Side-chain replacements in a minibinder against an Armatimonadota transmembrane protein

The target is a transmembrane protein from Armatimonadota, and the sequence shown may represent only one domain.

Target sequence: MGFRCVLKGRGGIVKSDSLERRRVNGWMVYSLVTTTLFLAGVLVQNVLTQPGRQEGIAASERVLRLAGQRDFEGIAASSAPAVVEFMQQRDEKWGKVVKYSFEDSLVQIGGSPAQVWWRVWRERKNVRETFYCINDRVVQAFVSWPEAEQK

The starting design is a helical minibinder of 66 residues: MEEFFIRFNKLTLDLHDLFDEYKETGEGKEEVREAIEEVIELAEESGDEVLVYHAREALEEFLKSQ

The target's site comprises a helix bearing F86, K93 and W94, strands bearing K125, Y132 and Q140 to S144, and a loop beginning at W145. The binder meets it mainly through its first and third helices. All structures, and all gains or losses in binding described here, come from calculation rather than experiment. Every replacement is in the binder, and each mutant is made from and compared with the current lead, initially the starting design.

(1) The mutant N9T, F19N, S65L is predicted to bind more weakly. In the lead, N9 lies against target F86 and F142 and hydrogen-bonds to the A141 backbone, F19 covers target P146 to A148, and S65 only grazes A148. The mutant has no reliable placement, so its contacts are unknown.

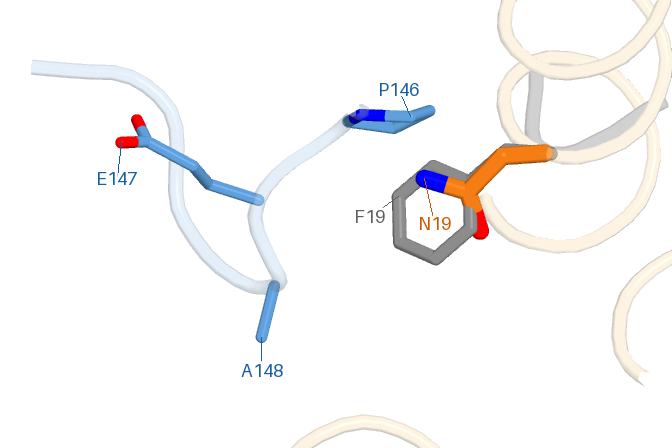
F19N superimposed on the lead's pose near target P146, E147 and A148, with the old side chain gray, the new one orange and target residues blue. In every panel, a dashed line is a polar contact in that particular model; the text follows the consensus of the predictions, so the two can differ.

(2) F5M, L13Y, K23Y also comes out behind in the prediction, with an uncertain binding position. Methionine removes the ring that rests on target Y132, Q140 and F142, while tyrosine adds bulk where L13 meets target K93 and W94. Either could disturb the fit; K23 has little contact to lose.

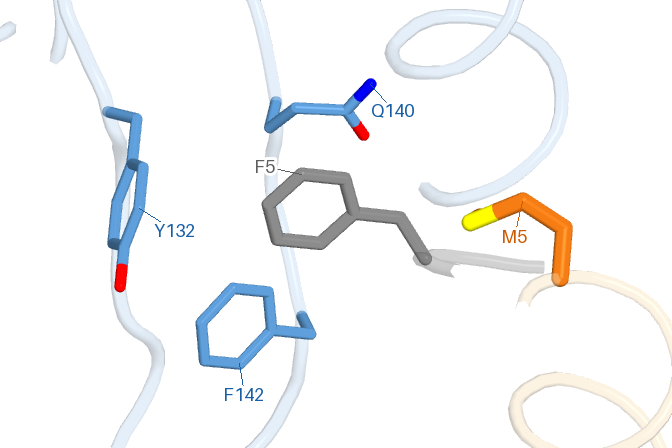
F5M superimposed on the lead's pose near target Y132, Q140 and F142.

(3) With N9I, L13Q, H16L and A58E, the design is expected to be a weaker binder and cannot be placed reliably. The side chains of N9 and H16, both hydrogen-bonded to the target backbone, become nonpolar. Conversely, polar groups replace L13 and A58, which lie against target W94 and W145 respectively.

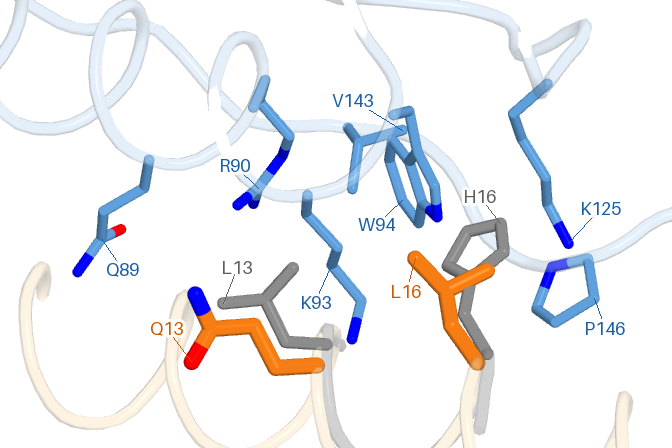
H16L and L13Q superimposed on the lead's pose near target K93, W94 and V143.

(4) L13A, L15W, F19H, K23P is predicted to bind more weakly, again without a dependable pose. Alanine shortens the side chain facing target W94, whereas tryptophan and histidine alter two residues lining the target loop around P146. Proline may also distort the first helix.

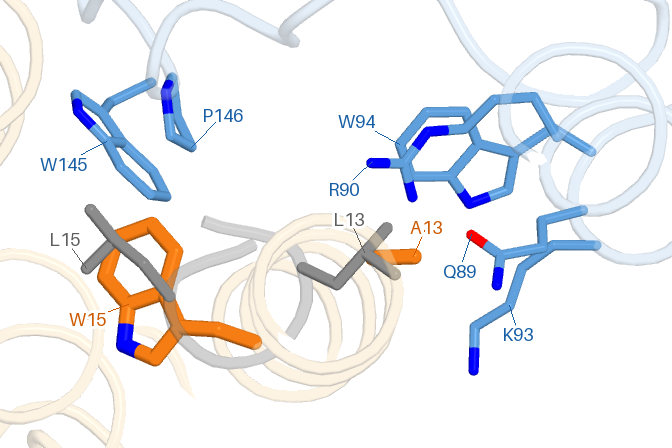
L13A and L15W with target K93, W94, W145 and P146.

(5) N9W, D48Y, A55L comes out behind in the prediction. It replaces N9 and D48, hydrogen-bond partners of target A141 and Y132, and enlarges A55 beside target W145. Crowding is plausible, but the modelled complex is too uncertain to show it.

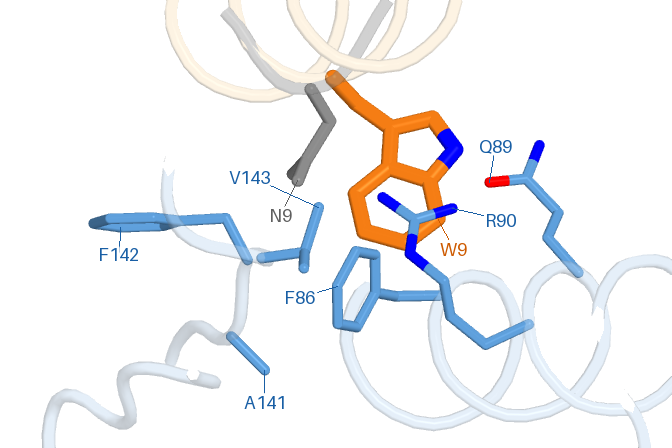
N9W superimposed on the lead's pose near target F86, A141 and F142.

(6) Combining L13E, H16L, K23F and D48I gives a design expected to be a weaker binder, with no clear orientation. Glutamate could pair with target K93 but is a poor substitute for leucine against W94. The nonpolar side chains at 16 and 48 cannot keep the hydrogen bonds to target S144 and Y132.

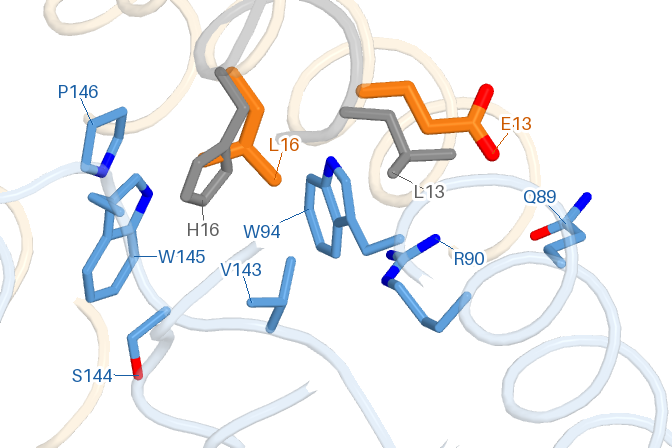
H16L and L13E superimposed on the lead's pose near target W94, V143 and S144.

(7) T12D, L13M, D17N is predicted to bind more weakly and finds no settled position. Methionine is a mild change from leucine, but aspartate introduces charge where T12 touches the nonpolar target V143. Asparagine removes the charge behind the salt bridge from D17 to target K93.

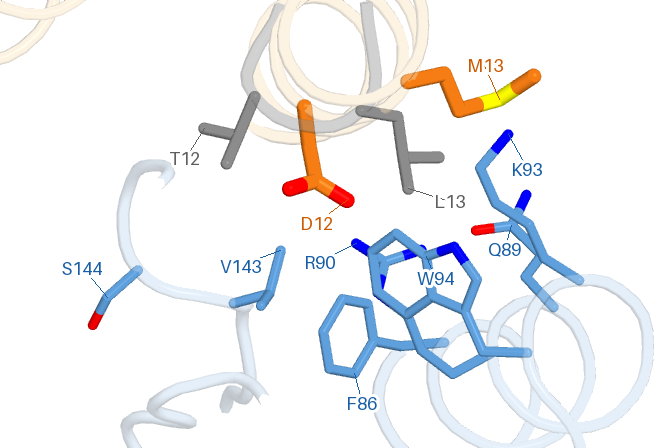
L13M and T12D superimposed on the lead's pose near target K93, W94 and V143.

(8) L13E, L15R, D20S likewise comes out behind in the prediction. Two leucines that touch target W94 and W145 become charged, and serine cannot form the salt bridge between D20 and target K125. Without a trustworthy pose, these remain only likely costs.

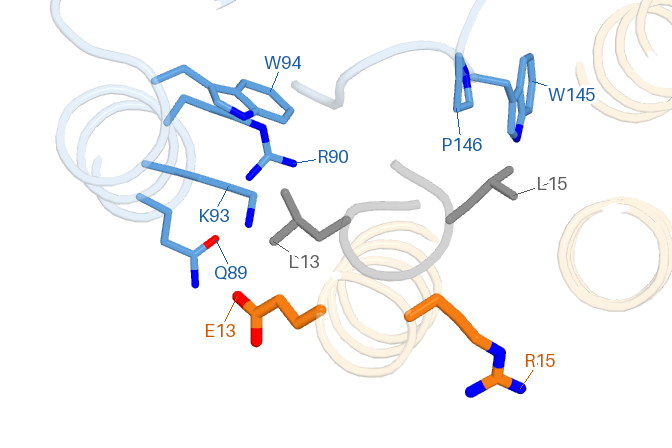
L13E and L15R superimposed on the lead's pose near target K93, W94 and W145.

(9) E2M, F5S, H16I is predicted to bind more tightly and becomes the current lead. Where E2 only brushed target Q140, M2 rests on A82. S5 gives up phenylalanine's packing but touches target F86 and hydrogen-bonds to Q140. I16 loses histidine's bond to the target S144 backbone while staying against W94 and V143, a nonpolar pair that plausibly suits it. No single replacement can be credited.

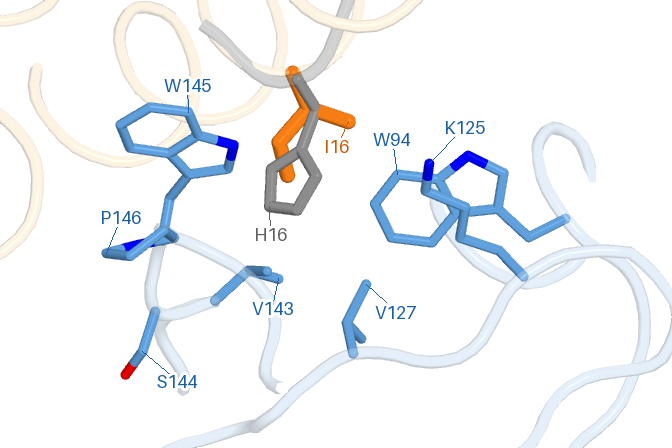
H16I with target W94, K125, V143 and S144.

(10) N9G, I16V, F19L is expected to be a much weaker binder, and its placement is unresolved. Glycine removes the side chain that now hydrogen-bonds to target Q89 and R90, and may loosen the helix. Valine offers less surface to target W94 and V143, and leucine replaces the ring against W145.

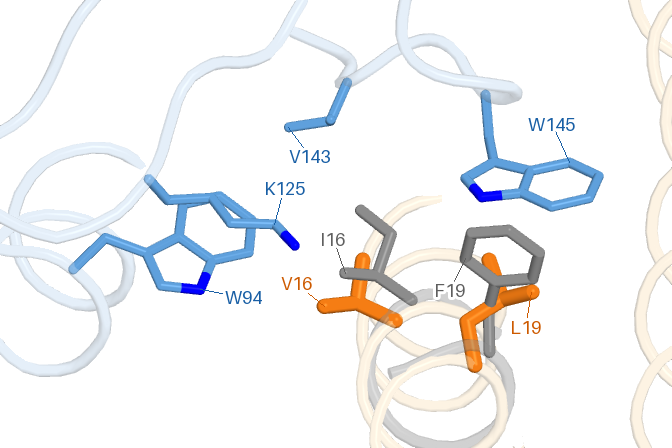
I16V and F19L superimposed on the lead's pose near target W94, V143 and W145.

(11) F4E, N9S, I16N, E57P comes out far behind in the prediction, with no credible pose. Polar residues replace F4 against target F142 and I16 against W94 and V143, while serine shortens the reach toward Q89 and R90. E57 has no lasting contact, but proline could disrupt the third helix.

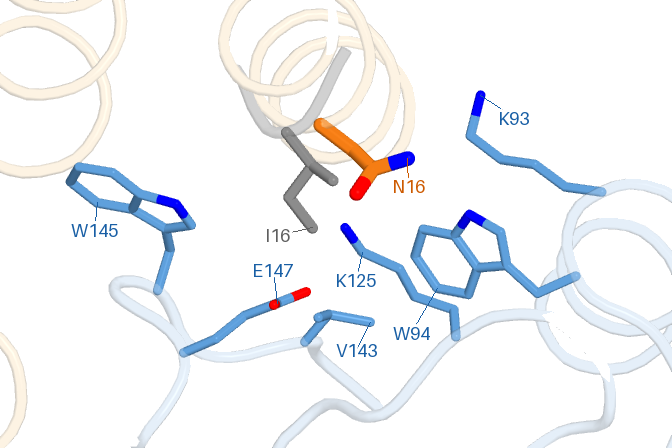
I16N superimposed on the lead's pose near target W94 and V143.

(12) F8Y, F19N, I36V is predicted to bind much more tightly and is carried forward as the lead. Y8 and N19 retain their predecessors' contacts with target F142 and W145, and V36, in the second helix, nearly loses W145. S5 and N9 now meet target F142, and N9 trades its bonds to Q89 and R90 for the A141 backbone. These contacts do not readily explain so large a gain. F19N also appears in mutant 1, so its value cannot be judged apart from its companions.

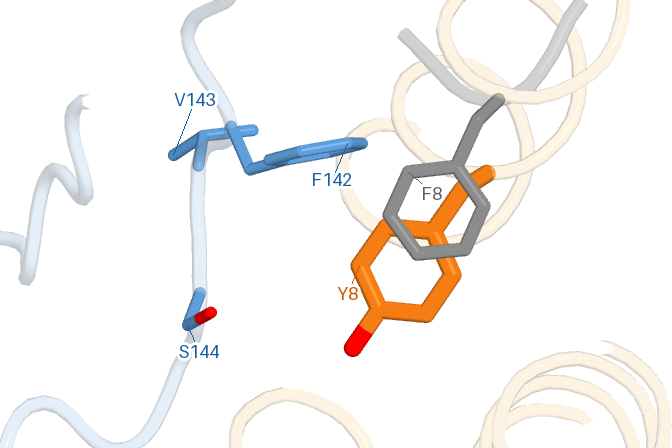
F8Y with target F142, V143 and S144.

(13) With S5I, H54Y and E57G, the design is expected to be a far weaker binder and cannot be positioned with confidence. Larger side chains replace S5 beside target F142 and H54, which hydrogen-bonds to target W117 and fits against R128, T130 and S144. Glycine forfeits the salt bridge from E57 to target R128.

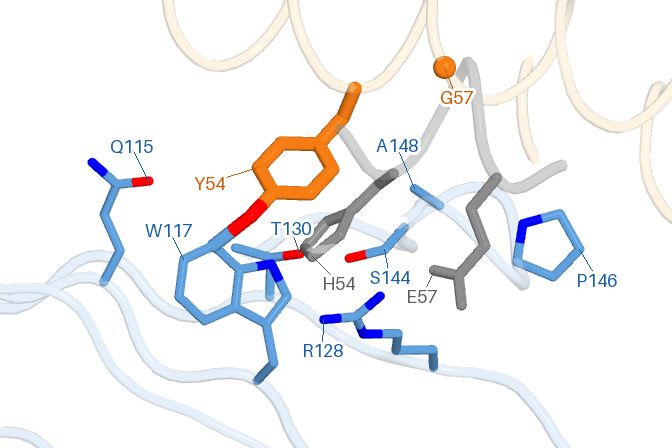
H54Y and E57G with target W117, R128, T130 and S144.

(14) F4V, D17K, N19I is predicted to bind far more weakly, with no reliable pose. Valine reduces the surface available to target F142, and isoleucine replaces a polar residue beside W145. Lysine reverses the charge that pairs with target K93, probably turning attraction into repulsion.

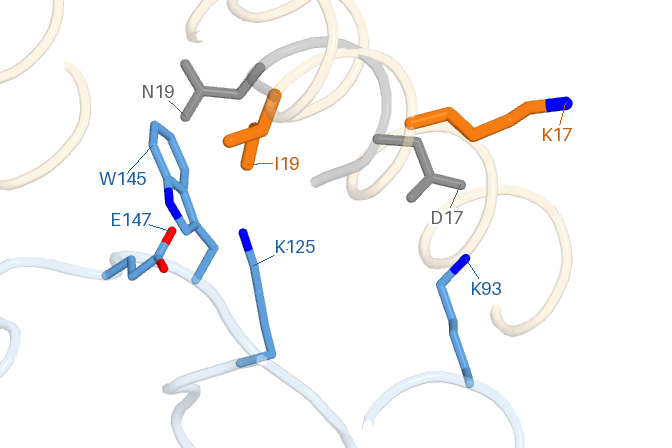
N19I and D17K superimposed on the lead's pose near target K93 and W145.

(15) M1L, S5W, H54T, F62M comes out far behind in the prediction. W5 spreads over target Y132, Q140 and F142, but T54 keeps only S144 from histidine's contacts. M62 loses target W145, L1 loses a marginal touch on Q140, and F4 and N9 leave F142. The added packing at position 5 seems insufficient to offset the losses.

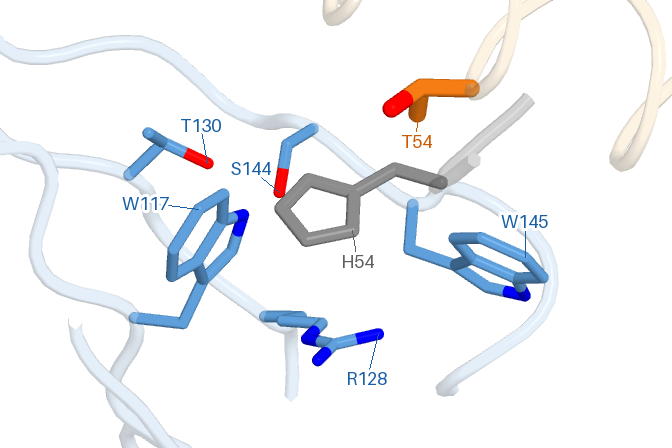
H54T with target W117, R128, T130 and S144.

(16) V50Q, L51M, E57A is expected to be a weaker binder. The binder shifts, moving position 50 from target L106, Q115 and W117 to F142, which M51 still touches. A57 loses both the salt bridge to target R128 and the contact with P146. Those losses, or a polar glutamine against an aromatic ring, may outweigh new contacts with the target helix.

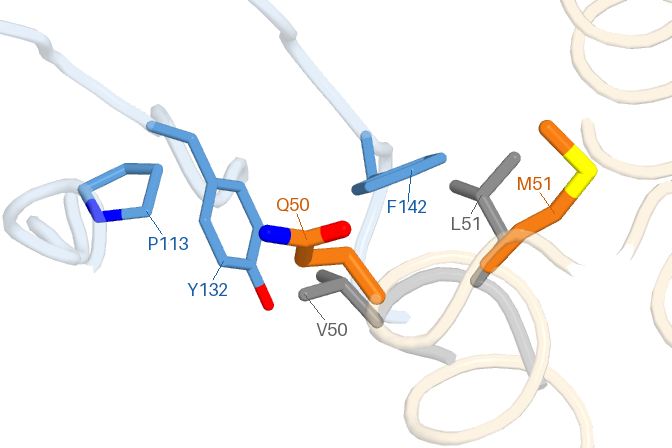
V50Q and L51M near target Y132 and F142, with the old binder superimposed on the new pose.

(17) T12H, L51Y, A58V is predicted to bind much more weakly. H12 keeps target V143 but loses S144, Y51 adds a hydrogen bond to Q140, and V58 stays on W145. The three larger side chains may displace the binder, since F4 and S5 leave target F142. The new hydrogen bond does not compensate.

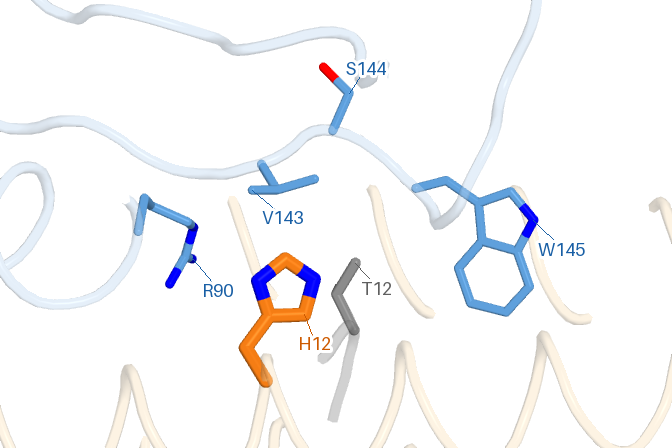
T12H with target V143, S144 and W145.

(18) F4L, L51D, E61D comes out far behind in the prediction. L4 loses target F142, D51 scarcely reaches it, and D61 retains only a slight contact with P146. The binder shifts, and S5 and Y8 also leave F142. Uncovering this ring and placing a charge nearby is a likely cause.

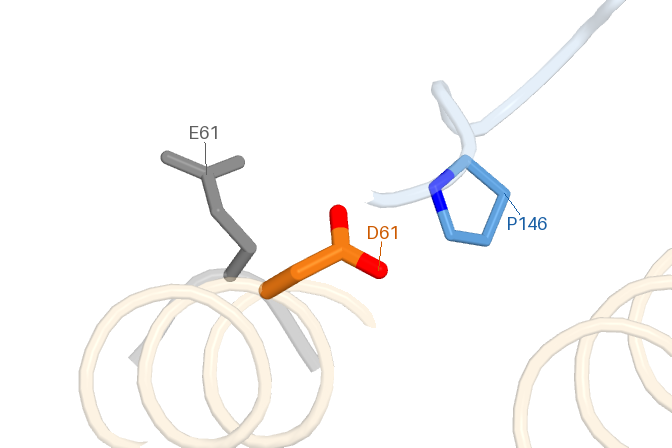
E61D near target P146, with the old binder superimposed on the new pose.

(19) Y8F, T12M, V50L, L63E is predicted to bind more tightly and becomes the lead. F8 stays on target F142, M12 only skims V143 where threonine met V143 and S144, and position 63 remains without a steady contact. The binder shifts, and L50 lies on target Y132 and F142 instead of L106, Q115 and W117. As in mutant 16, M2, S5 and I6 gain contacts with the target helix, so that movement alone seems insufficient. Leucine may suit the two rings better than glutamine, although neither replacement is tested alone.

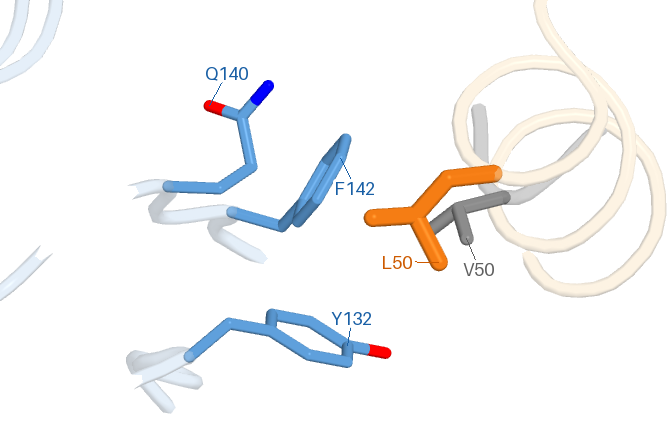
V50L near target Y132, Q140 and F142, with the old binder superimposed on the new pose.

Mutant 19 is the best design overall, with a confidently modelled interface, and is expected to be a much stronger binder than the start. It carries E2M, F5S, T12M, H16I, F19N, I36V, V50L and L63E, with phenylalanine restored at position 8.

Final sequence: MMEFSIRFNKLMLDLIDLNDEYKETGEGKEEVREAVEEVIELAEESGDELLVYHAREALEEFEKSQ

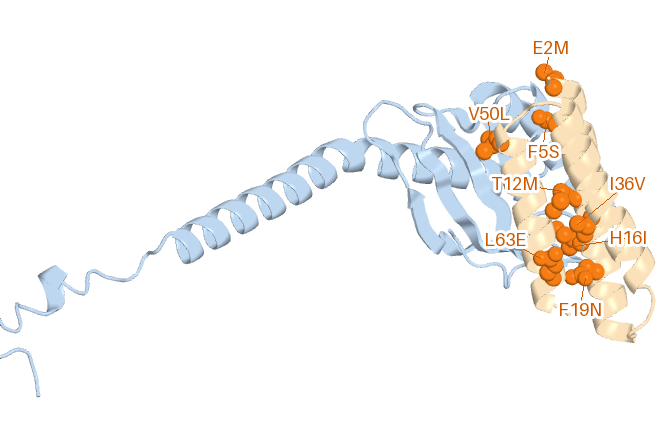
The final complex, with the target pale blue, the binder pale orange and side chains that differ from the start as orange spheres.

Because the replacements come in groups, the preferences at individual positions are inferences. The predictions favor nonpolar cover for the target's aromatic residues: binder F8, L50 and L51 on F142, L13 and I16 on W94, and L15 and I16 on W145. Along the target helix, they favor methionine at binder position 2 against P81 and A82, and a small serine at 5 that touches F86 and hydrogen-bonds to Q140.

The favored polar contacts are binder N9 with target Q89 and R90, and binder H54 with target Y132. Acidic binder residues meet the target's lysines, with D14 and D17 at K93, D17 and D20 at K125, and E60 at K151. Every mutant that replaces N9, L13, D17, L51 or H54 comes out behind in the prediction. The predictions also argue against charge at positions 4, 12 and 51 beside target F142 and V143, a positive residue facing K93, and proline or glycine within the binding helices.